# A nanobody against a Sphingomonas toxin

The target is a toxin from an unclassified Sphingomonas.

Target sequence: MSLELKFAKRAEDDLQQIWRYSAIEWGVEQADAYITGMRARCMLLCDNPALGPERFYGRRALRRWPAGSHILYYRIEGRRVRVVRILHSAMDPRRHLS

Starting nanobody, numbered sequentially along the chain: QVQLVESGGGLVQSGDSLRLSCTASGRDFSSYSMGWYRQAPGKRRELVADISSYGSTVYADSVKGRFTISRDNTKDTVYLQMNSLKPEDTAVYYCNARRLALYLDYWGKGTQVTVSS

Predicted starting complex, target first:
């Protein structure tokens, strides 16, 4: 049973910023392809929500899963997967999640 | 559904300035990331400038320092101020409205900018 995909507002902003950076660096075609691949990873999580290991970031428990050079940070909320943040794999999640 | 109408293009001389406008019709303009793209003959469409729903901007290296993107959410309009124009800036300029999380992606019909030497 596939869960519904939801992006928190901050994750929507993260997605836009990733696209903008990619479009400047590699062009619109490659940026679109990167986002398409990232969304496919989100749909995988909707089919298999427990794939990402759970970790604590301050007071919050979030699951994480790689998508290209980024990490999807998400929660399972009833019948949905809520992507909370999308951060570059080199970034310190403790500085950007709590 | 969003429709985008560009205006302000034309024929100008090298070194001149031009201001492009793009007016959106439809709902929730302030929620969209807005962008200007250009396509010269025989070339791929390229991003010129983008402004997020919260006002953050990015620019292609070739226009940085010369072009400024801005938006007025009360008029549902995005602008591109183009200063110190060069013949290399000659292209059709397209307005774009995008919300990637929702698969929403709308384009205008474009406006021609021609810069003569």
């Amino acid at each position: 049973m596939s869960l519904e995909l939801k992006f928190a507002k901050r994750a929507e902003d993260d997605l836009q910023q990733i696209w903008r950076y990619s479009a400047i660096e590699w062009g619109v075609e490659q940026a679109d392809a990167y986002i398409t691949g990232m969304r496919a990873r989100c749909m995988l999580l909707c089919d298999n929500p427990a794939l990402g290991p759970e970790r604590f970031y301050g007071r919050r428990a979030l699951r994480r899963w790689p998508a290209g050079s980024h990490i999807l940070y998400y929660r399972i909320e009833g019948r949905r997967v809520r992507v909370v943040r999308i951060l570059h794999s080199a970034m310190d999640p403790r500085r950007h999640l709590s | 559904q969003v429709q985008l109408v560009e205006s302000g293009g034309g024929l100008v001389q090298s070194g001149d300035s031009l201001r492009l406008s793009c007016t959106a019709s439809g709902r929730d303009f302030s929620s969209y990331s807005m962008g200007w793209y250009r396509q010269a003959p025989g070339k791929r469409r390229e991003l010129v400038a983008d402004i997020s729903s919260y006002g953050s901007t990015v620019y292609a290296d070739s226009v940085k320092g010369r072009f400024t993107i801005s938006r007025d959410n009360t008029k549902d309009t995005v602008y591109l101020q183009m200063n110190s124009l060069k013949p290399e800036d000659t292209a059709v300029y397209y307005c774009n409205a995008r919300r990637l999380a929702l698969y929403l992606d709308y384009w205008g019909k474009g406006t021609q900018v021609t810069v003569s030497s």

All structures and binding outcomes described here came from computational prediction, and none was measured.

## CDR3 and the contact with the target's Arg20

The first candidate changed the binder's Arg98 to Phe, Leu100 to Trp and Ala101 to Leu, and predicted affinity fell sharply. In the starting design, these CDR3 residues had covered a continuous patch of the target. Arg98 lay against the target's Trp19, Leu100 against Leu15, Gln16 and Trp19, and Ala101 against Phe7 and Glu12. The candidate could not be placed on the target with confidence. The added bulk may have crowded the loop, but no single substitution could be blamed. The starting sequence remained the working design.

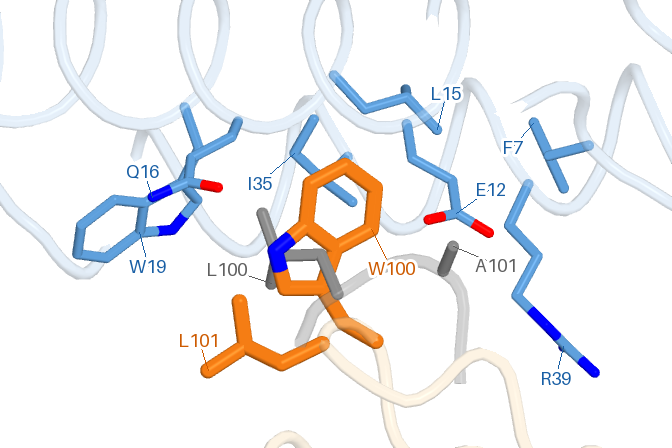
Leu100 to Trp and Ala101 to Leu are shown near the target's Phe7, Glu12, Leu15, Gln16, Trp19, Ile35 and Arg39, with old side chains gray, new ones orange and target residues blue. These views use one predicted model apiece and draw its polar contacts as dashes; a bond that most other predictions lack is treated as absent in the text.

Changing the binder's Val58 to Phe, in CDR2, increased predicted affinity. Valine had touched only the target's Arg20, whereas the phenyl ring also reached Ile24. An aromatic ring can rest against both the long stem of an arginine and a branched hydrocarbon side chain, so the gain plausibly came from covering more nonpolar surface. Elsewhere, the binder's Tyr103 moved its hydrogen bond from the target's Arg39 to Thr36. Phe58 entered the working design.

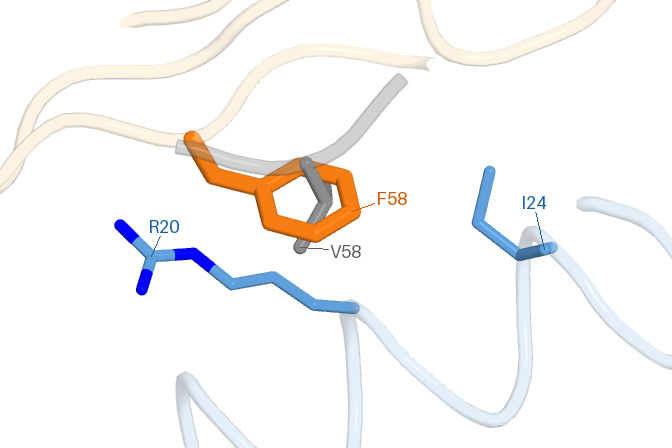
Val58 to Phe is shown with the target's Arg20 and Ile24.

With the binder's Ala101 changed to Ser, computed binding went down. Serine kept the contact with the target's Phe7 and the backbone hydrogen bond to Arg39, and it added hydrogen bonds to Glu12. Farther away, however, the framework residues Tyr37 and Arg44 lost their hydrogen bonds to the target's Trp19 and the backbone of Trp26, respectively. Those losses may have outweighed the local gain, which alone would not have explained the result. The working design kept its alanine.

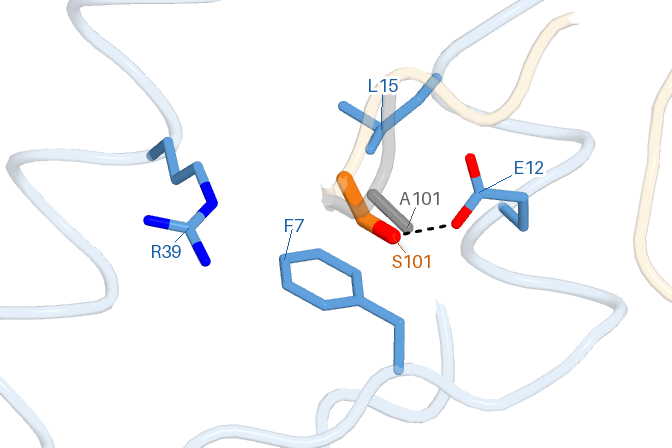
Ala101 to Ser is shown with the target's Phe7, Glu12, Leu15 and Arg39.

The next candidate combined Ala101 to Ser, Tyr103 to Leu and Asp105 to His in the binder, and it outperformed the working design in silico. Ser101 again hydrogen-bonded to the target's Glu12. Leu103 gave up the tyrosine's bond to Thr36 and settled against the target's Ile35 and Arg39. Asp105 had sat close to the target's Asp32, pairing like charges, while His105 hydrogen-bonded to that aspartate and touched Trp19. The binder's Arg98 also gained a hydrogen bond to the target's Gln16, and Leu100 a backbone bond to Glu12.

Relief of charge repulsion was a reasonable explanation, although the change at 105 was never tested separately. Since serine alone had lowered predicted affinity, the benefit evidently required at least one of the other substitutions. All three were carried forward.

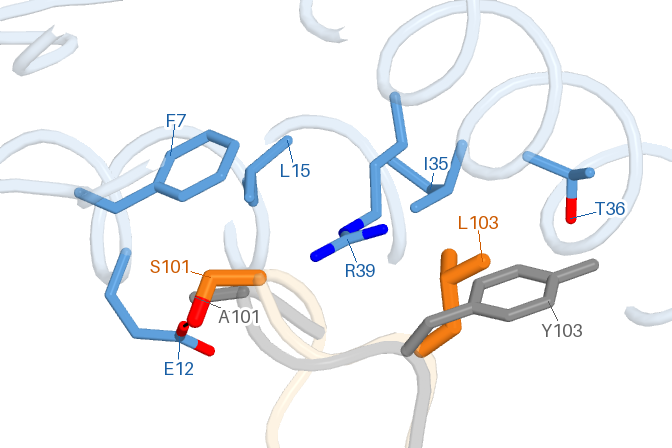
Ala101 to Ser and Tyr103 to Leu are shown with the target's Phe7, Glu12, Leu15, Ile35, Thr36 and Arg39.

## The surface around the target's Gln16 and Trp19

Substituting the binder's Arg98 to Asn left predicted affinity about the same. Arginine had hydrogen-bonded to the target's Gln16 and leaned on Trp19. The shorter asparagine retained a bond to Gln16 but lost the tryptophan contact, while the binder's Ser33 and Tyr37 formed new hydrogen bonds to Gln16 and Trp19, respectively. A positive charge therefore seemed dispensable here, perhaps because neighbouring residues could compensate. Arg98 stayed in the working design.

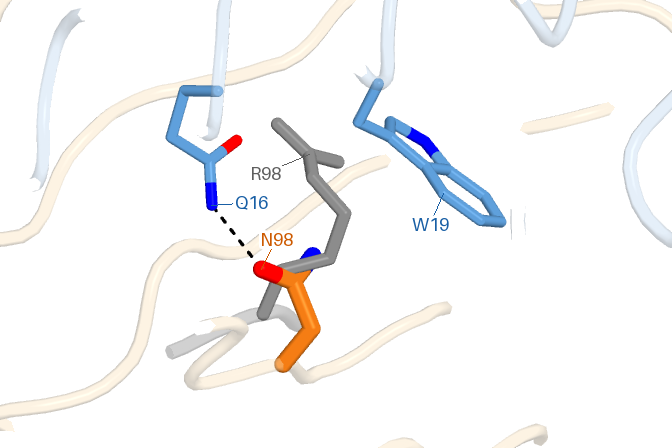
Arg98 to Asn is shown with the target's Gln16 and Trp19.

When the binder's Leu100 was changed to Thr, predicted affinity decreased. Leucine had nestled among the target's Leu15, Gln16, Trp19 and Ile35, with its backbone bonded to Glu12. Threonine still touched Leu15 and Ile35 and made a hydrogen bond to Gln16, but it lost Trp19 and the backbone bond. A small polar residue probably filled this largely hydrophobic site less well, and the substitution was dropped.

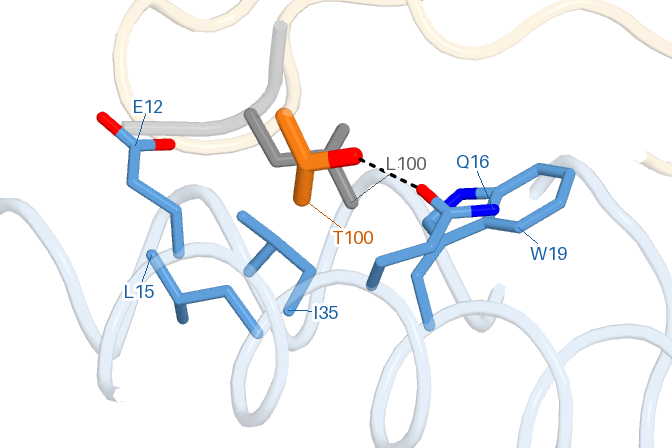
Leu100 to Thr is shown with the target's Glu12, Leu15, Gln16, Trp19 and Ile35.

A candidate carrying the binder substitutions Ser31 to Asn, Tyr54 to Gly and Phe58 to Val underperformed by a wide margin in silico. Position 31 had no lasting contact with the target in either form. Glycine removed the ring that had rested on the target's Lys9 and Asp13, and valine offered a smaller surface to Arg20. Stripping both aromatic side chains from CDR2 was a likely cause, though the separate effects were unresolved. The working design was unchanged.

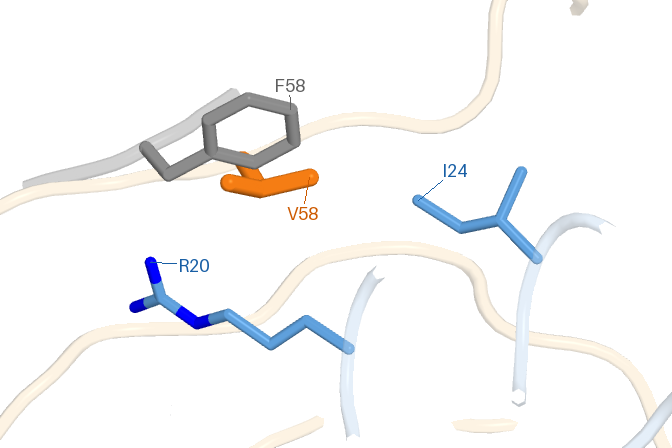
Phe58 to Val is shown with the target's Arg20 and Ile24.

Computed binding went down when the binder's Arg98 was changed to Glu. Like asparagine, glutamate kept a hydrogen bond to the target's Gln16 and lost Trp19, so those contacts could not account for the different outcomes. This time the binder's Leu100 also lost touch with the target's Ile35. A negative charge may have been unwelcome on a target face that already carried Glu12, Asp13 and Asp32. Arginine was retained.

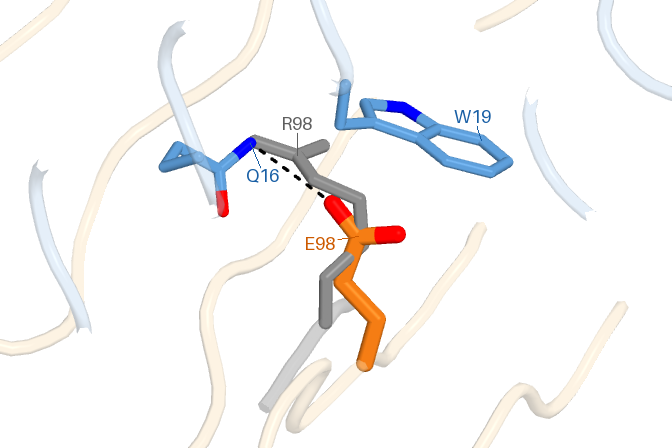
Arg98 to Glu is shown with the target's Gln16 and Trp19.

Changing the binder's Tyr54 to His, Phe58 to Pro and Leu100 to Ile together gave a much lower predicted affinity. Histidine hydrogen-bonded to the target's Asp13 but no longer touched Lys9, and proline remained beside Arg20. Isoleucine kept the target's Leu15, Trp19 and Ile35 while losing Gln16 and the backbone bond to Glu12. Proline restricts the backbone, and isoleucine branches closer to it than leucine does, so either could have disturbed the fit. Their effects could not be separated, and none of the substitutions was kept.

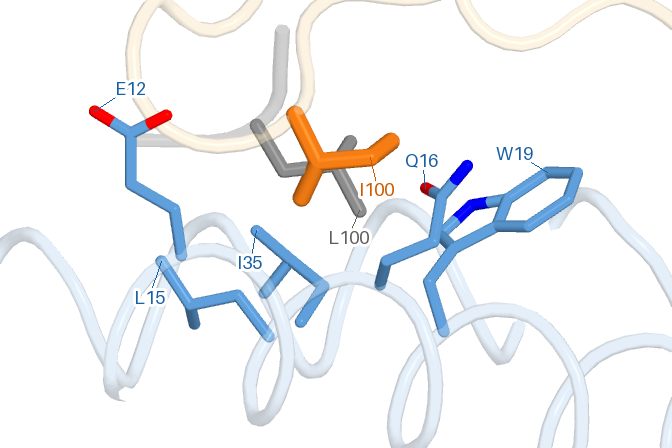
Leu100 to Ile is shown with the target's Glu12, Leu15, Gln16, Trp19 and Ile35.

## The CDR loops along the helix bearing the target's Glu12

In CDR1, the binder's Ser33 to Asn lowered predicted affinity. Serine had simply touched the target's Gln16, and asparagine added a hydrogen bond to it. At the same time, the binder's Arg98 lost a bond to that glutamine, and both Leu100 and Ser101 lost their backbone bonds to the target's Glu12. The larger side chain may have competed for Gln16 and nudged CDR3 aside, showing how a new hydrogen bond can come at the expense of existing ones. The working design kept Ser33.

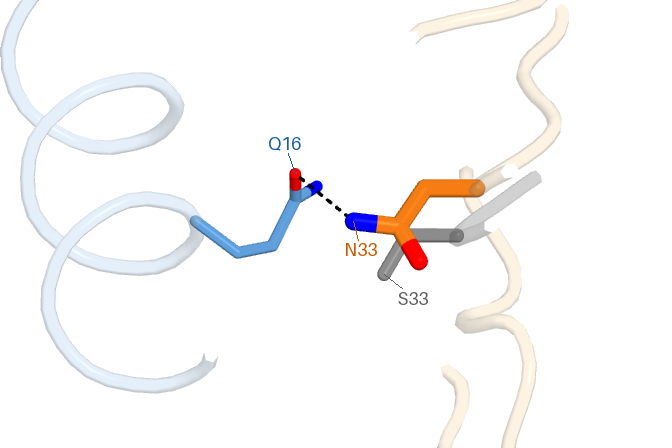
Ser33 to Asn is shown with the target's Gln16.

The candidate with the binder's Ser101 changed to Leu underperformed in silico. Leucine made nonpolar contact with the target's Phe7, Glu12 and Leu15 and preserved the backbone bond to Arg39. However, serine's hydrogen bonds to Glu12 disappeared, as did the backbone bond from neighbouring Leu100. In this version of the loop, extra hydrophobic contact apparently could not replace the polar attachment, so serine stayed.

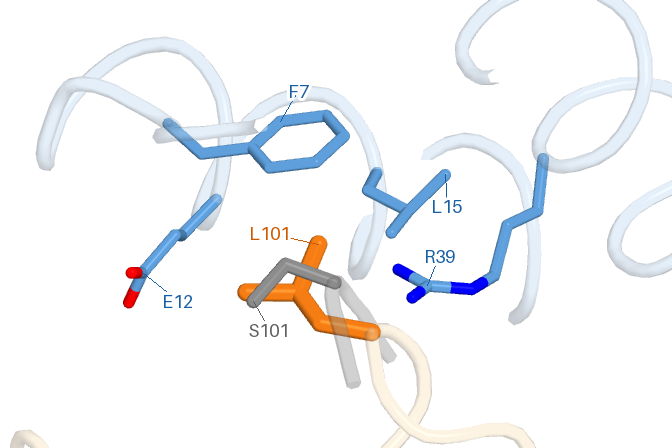
Ser101 to Leu is shown with the target's Phe7, Glu12, Leu15 and Arg39.

Shortening the binder's Arg98 to Ser decreased predicted affinity. Serine only grazed the target's Gln16, with neither the hydrogen bonding nor the Trp19 contact that arginine had supplied. As with glutamate, the binder's Leu100 also lost the target's Ile35. Taken together, the variants suggested that position 98 needed enough length to bond with Gln16, without a negative charge. The substitution was not adopted.

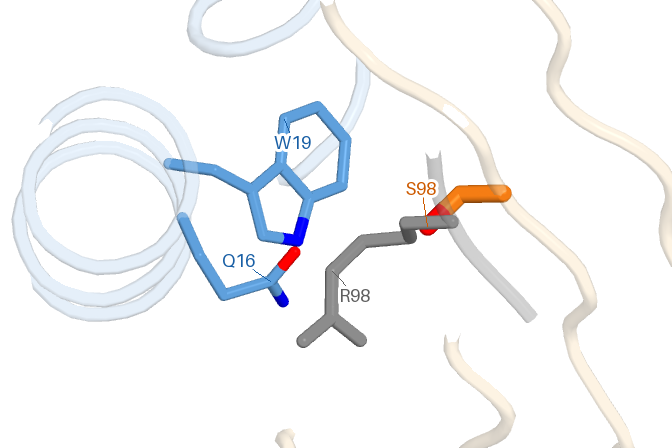
Arg98 to Ser is shown with the target's Gln16 and Trp19.

Another candidate joined the binder's Tyr54 to Gly, Phe58 to Val and Ser101 to Ala, and its computed binding went down. Glycine again gave up the target's Lys9 and Asp13, while valine stayed in contact with Arg20. Alanine touched the target's Phe7 and Glu12 but lacked serine's hydrogen bonds to Glu12 and Arg39. The decline was milder than for the earlier candidate with the same CDR2 pair, a difference the contacts did not explain. The working design stood.

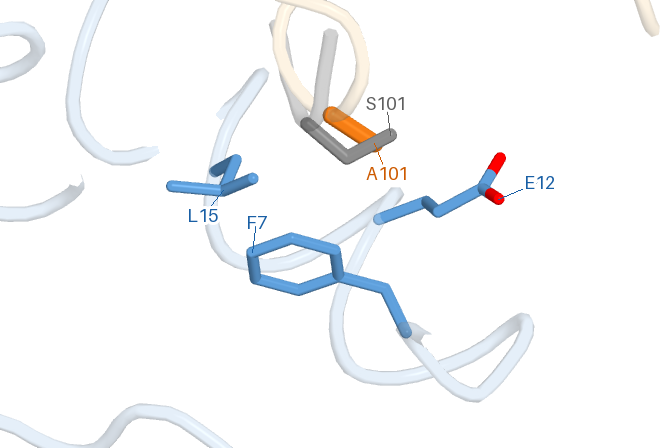
Ser101 to Ala is shown with the target's Phe7, Glu12 and Leu15.

On its own, the binder's Tyr54 to Thr gave a lower predicted affinity. Threonine still touched the target's Lys9 but no longer reached Asp13, and no other contacts changed. This pointed to the value of tyrosine's reach and broad ring at this edge of the interface. Tyr54 was retained.

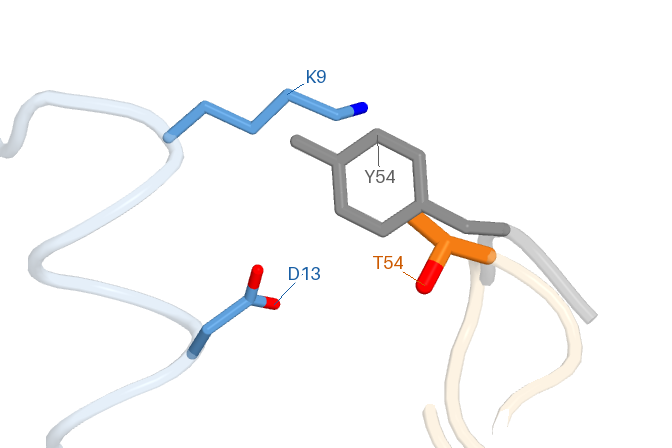
Tyr54 to Thr is shown with the target's Lys9 and Asp13.

## The centre of the interface and its flanks

Predicted affinity increased when the binder's Ser33 was changed to Ala. Both residues rested against the target's Gln16, and the contacts offered no clear explanation. One possibility was that serine's hydroxyl had been shielded from water without a good bonding partner, a cost that alanine avoids. Together with the asparagine result, this suggested a preference for a small nonpolar side chain. Ala33 joined the working design.

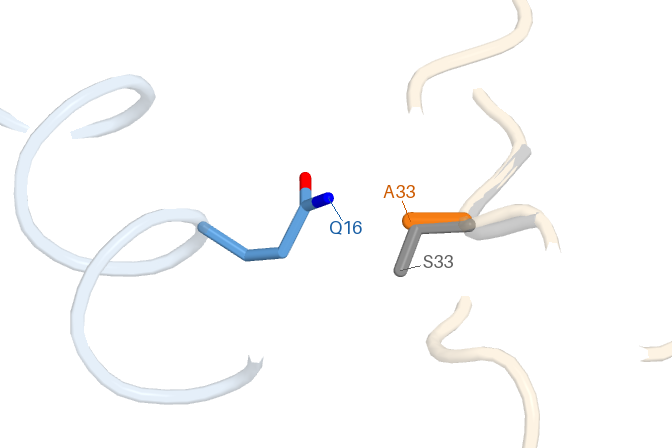
Ser33 to Ala is shown with the target's Gln16.

Replacing the binder's Leu100 with Met sent computed binding down steeply. Methionine kept the target's Trp19 and Ile35 but lost Leu15, Gln16 and the backbone bond to Glu12. The adjacent Ser101 lost its backbone bond to Glu12 as well. Because methionine is also hydrophobic, the site appeared to select for shape, with leucine's forked end filling it while leaving the backbone in position. Leucine remained.

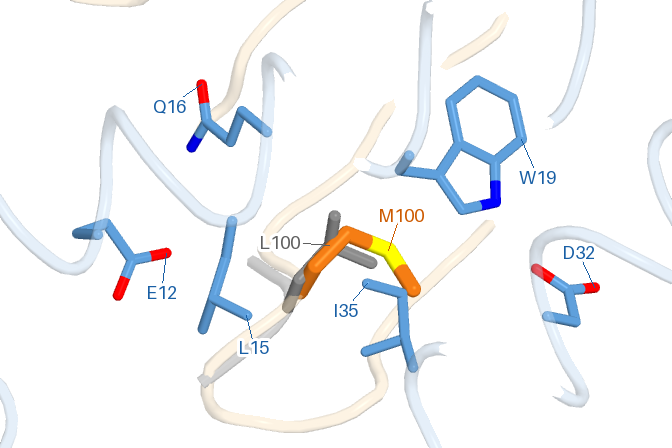
Leu100 to Met is shown with the target's Glu12, Leu15, Gln16, Trp19, Asp32 and Ile35.

The binder's Ser101 to Ala, now made alone, caused a large decrease in predicted affinity. Alanine kept the target's Phe7 and the backbone bond to Arg39, but it only touched Glu12 where serine had hydrogen-bonded. The binder's Leu100 lost its backbone bond to Glu12, and Tyr54 its bond to the target's Asp13.

Earlier, alanine had been the favored residue at this position. Positions 103, 105 and 33 had since changed, and they had presumably created a setting in which serine's hydroxyl helped hold the loop. A preference seen in one background need not hold in another. The working design kept Ser101.

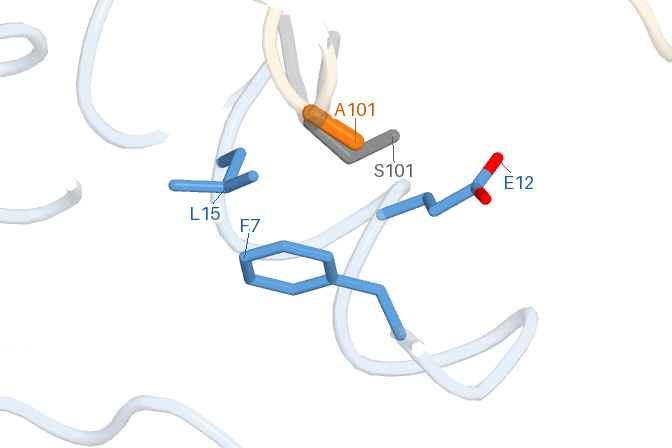
Ser101 to Ala is shown with the target's Phe7, Glu12 and Leu15.

With the binder's Phe58 changed to Val, Arg98 to Gln and Leu102 to Gly, the candidate underperformed in silico. Valine lost the target's Ile24, and glutamine kept Trp19 but made no hydrogen bond to Gln16. Position 102 only brushed the target's Arg39, before and after. The losses at 58 and 98 fitted the earlier single substitutions, although their shares could not be assigned. None was carried forward.

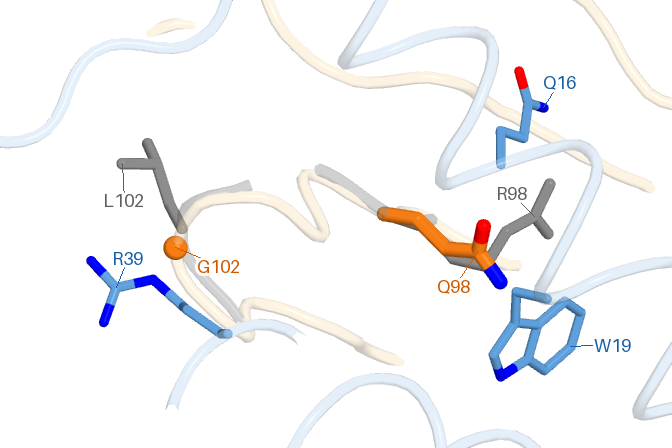
Arg98 to Gln and Leu102 to Gly are shown with the target's Gln16, Trp19 and Arg39.

Changing the binder's Phe58 to Tyr left computed binding essentially unchanged. Both rings lay against the target's Arg20 and Ile24, and the added hydroxyl made no new contact. The ring itself seemed to be the useful feature, and phenylalanine was kept.

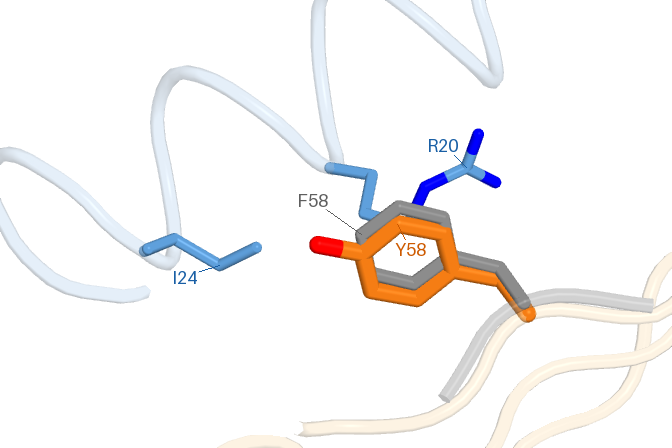
Phe58 to Tyr is shown with the target's Arg20 and Ile24.

## What the target asked of a binder

The best design overall carried Ser33 to Ala, Val58 to Phe, Ala101 to Ser, Tyr103 to Leu and Asp105 to His. Its predicted affinity was much higher than that of the starting nanobody, and its interface was modelled with confidence.

Final sequence: QVQLVESGGGLVQSGDSLRLSCTASGRDFSSYAMGWYRQAPGKRRELVADISSYGSTFYADSVKGRFTISRDNTKDTVYLQMNSLKPEDTAVYYCNARRLSLLLHYWGKGTQVTVSS

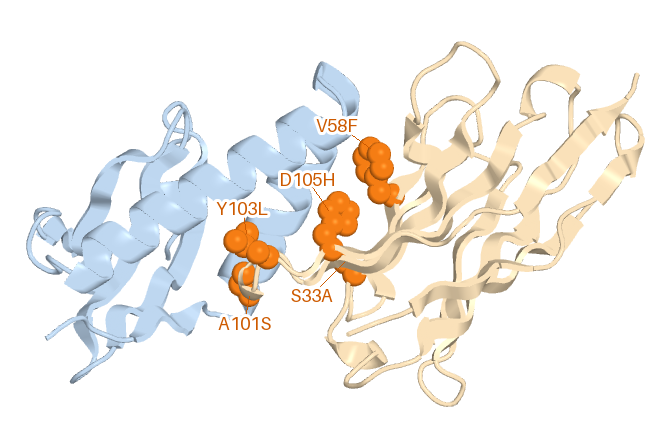
The whole final complex is shown with the target pale blue, the binder pale orange and the side chains that differ from the start as orange spheres.

In CDR3, the predictions favored leucine at binder position 100, fitted among the target's Leu15, Gln16, Trp19 and Ile35. They favored serine at 101, bonded to the target's Glu12, in a loop that also had Leu103 against Ile35 and Arg39 and His105 beside Asp32. Position 98 suited arginine or asparagine, each able to hydrogen-bond to the target's Gln16.

Outside that loop, the predictions favored a small alanine at binder position 33, tyrosine at 54 reaching the target's Asp13, and an aromatic ring at 58 spanning Arg20 and Ile24. The binder's Asp50 formed a salt bridge with Arg20, while Tyr37, Leu47 and Trp107 covered the target's Trp19, Ile24 and Val28, respectively, though none of these binder positions was varied.

The predictions argued against reshaping Leu100, enlarging position 33, removing the CDR2 rings or, in the final loop, losing the hydroxyl of Ser101. They also disfavored an acidic residue at binder position 98 and, less certainly, at 105 next to the target's Asp32.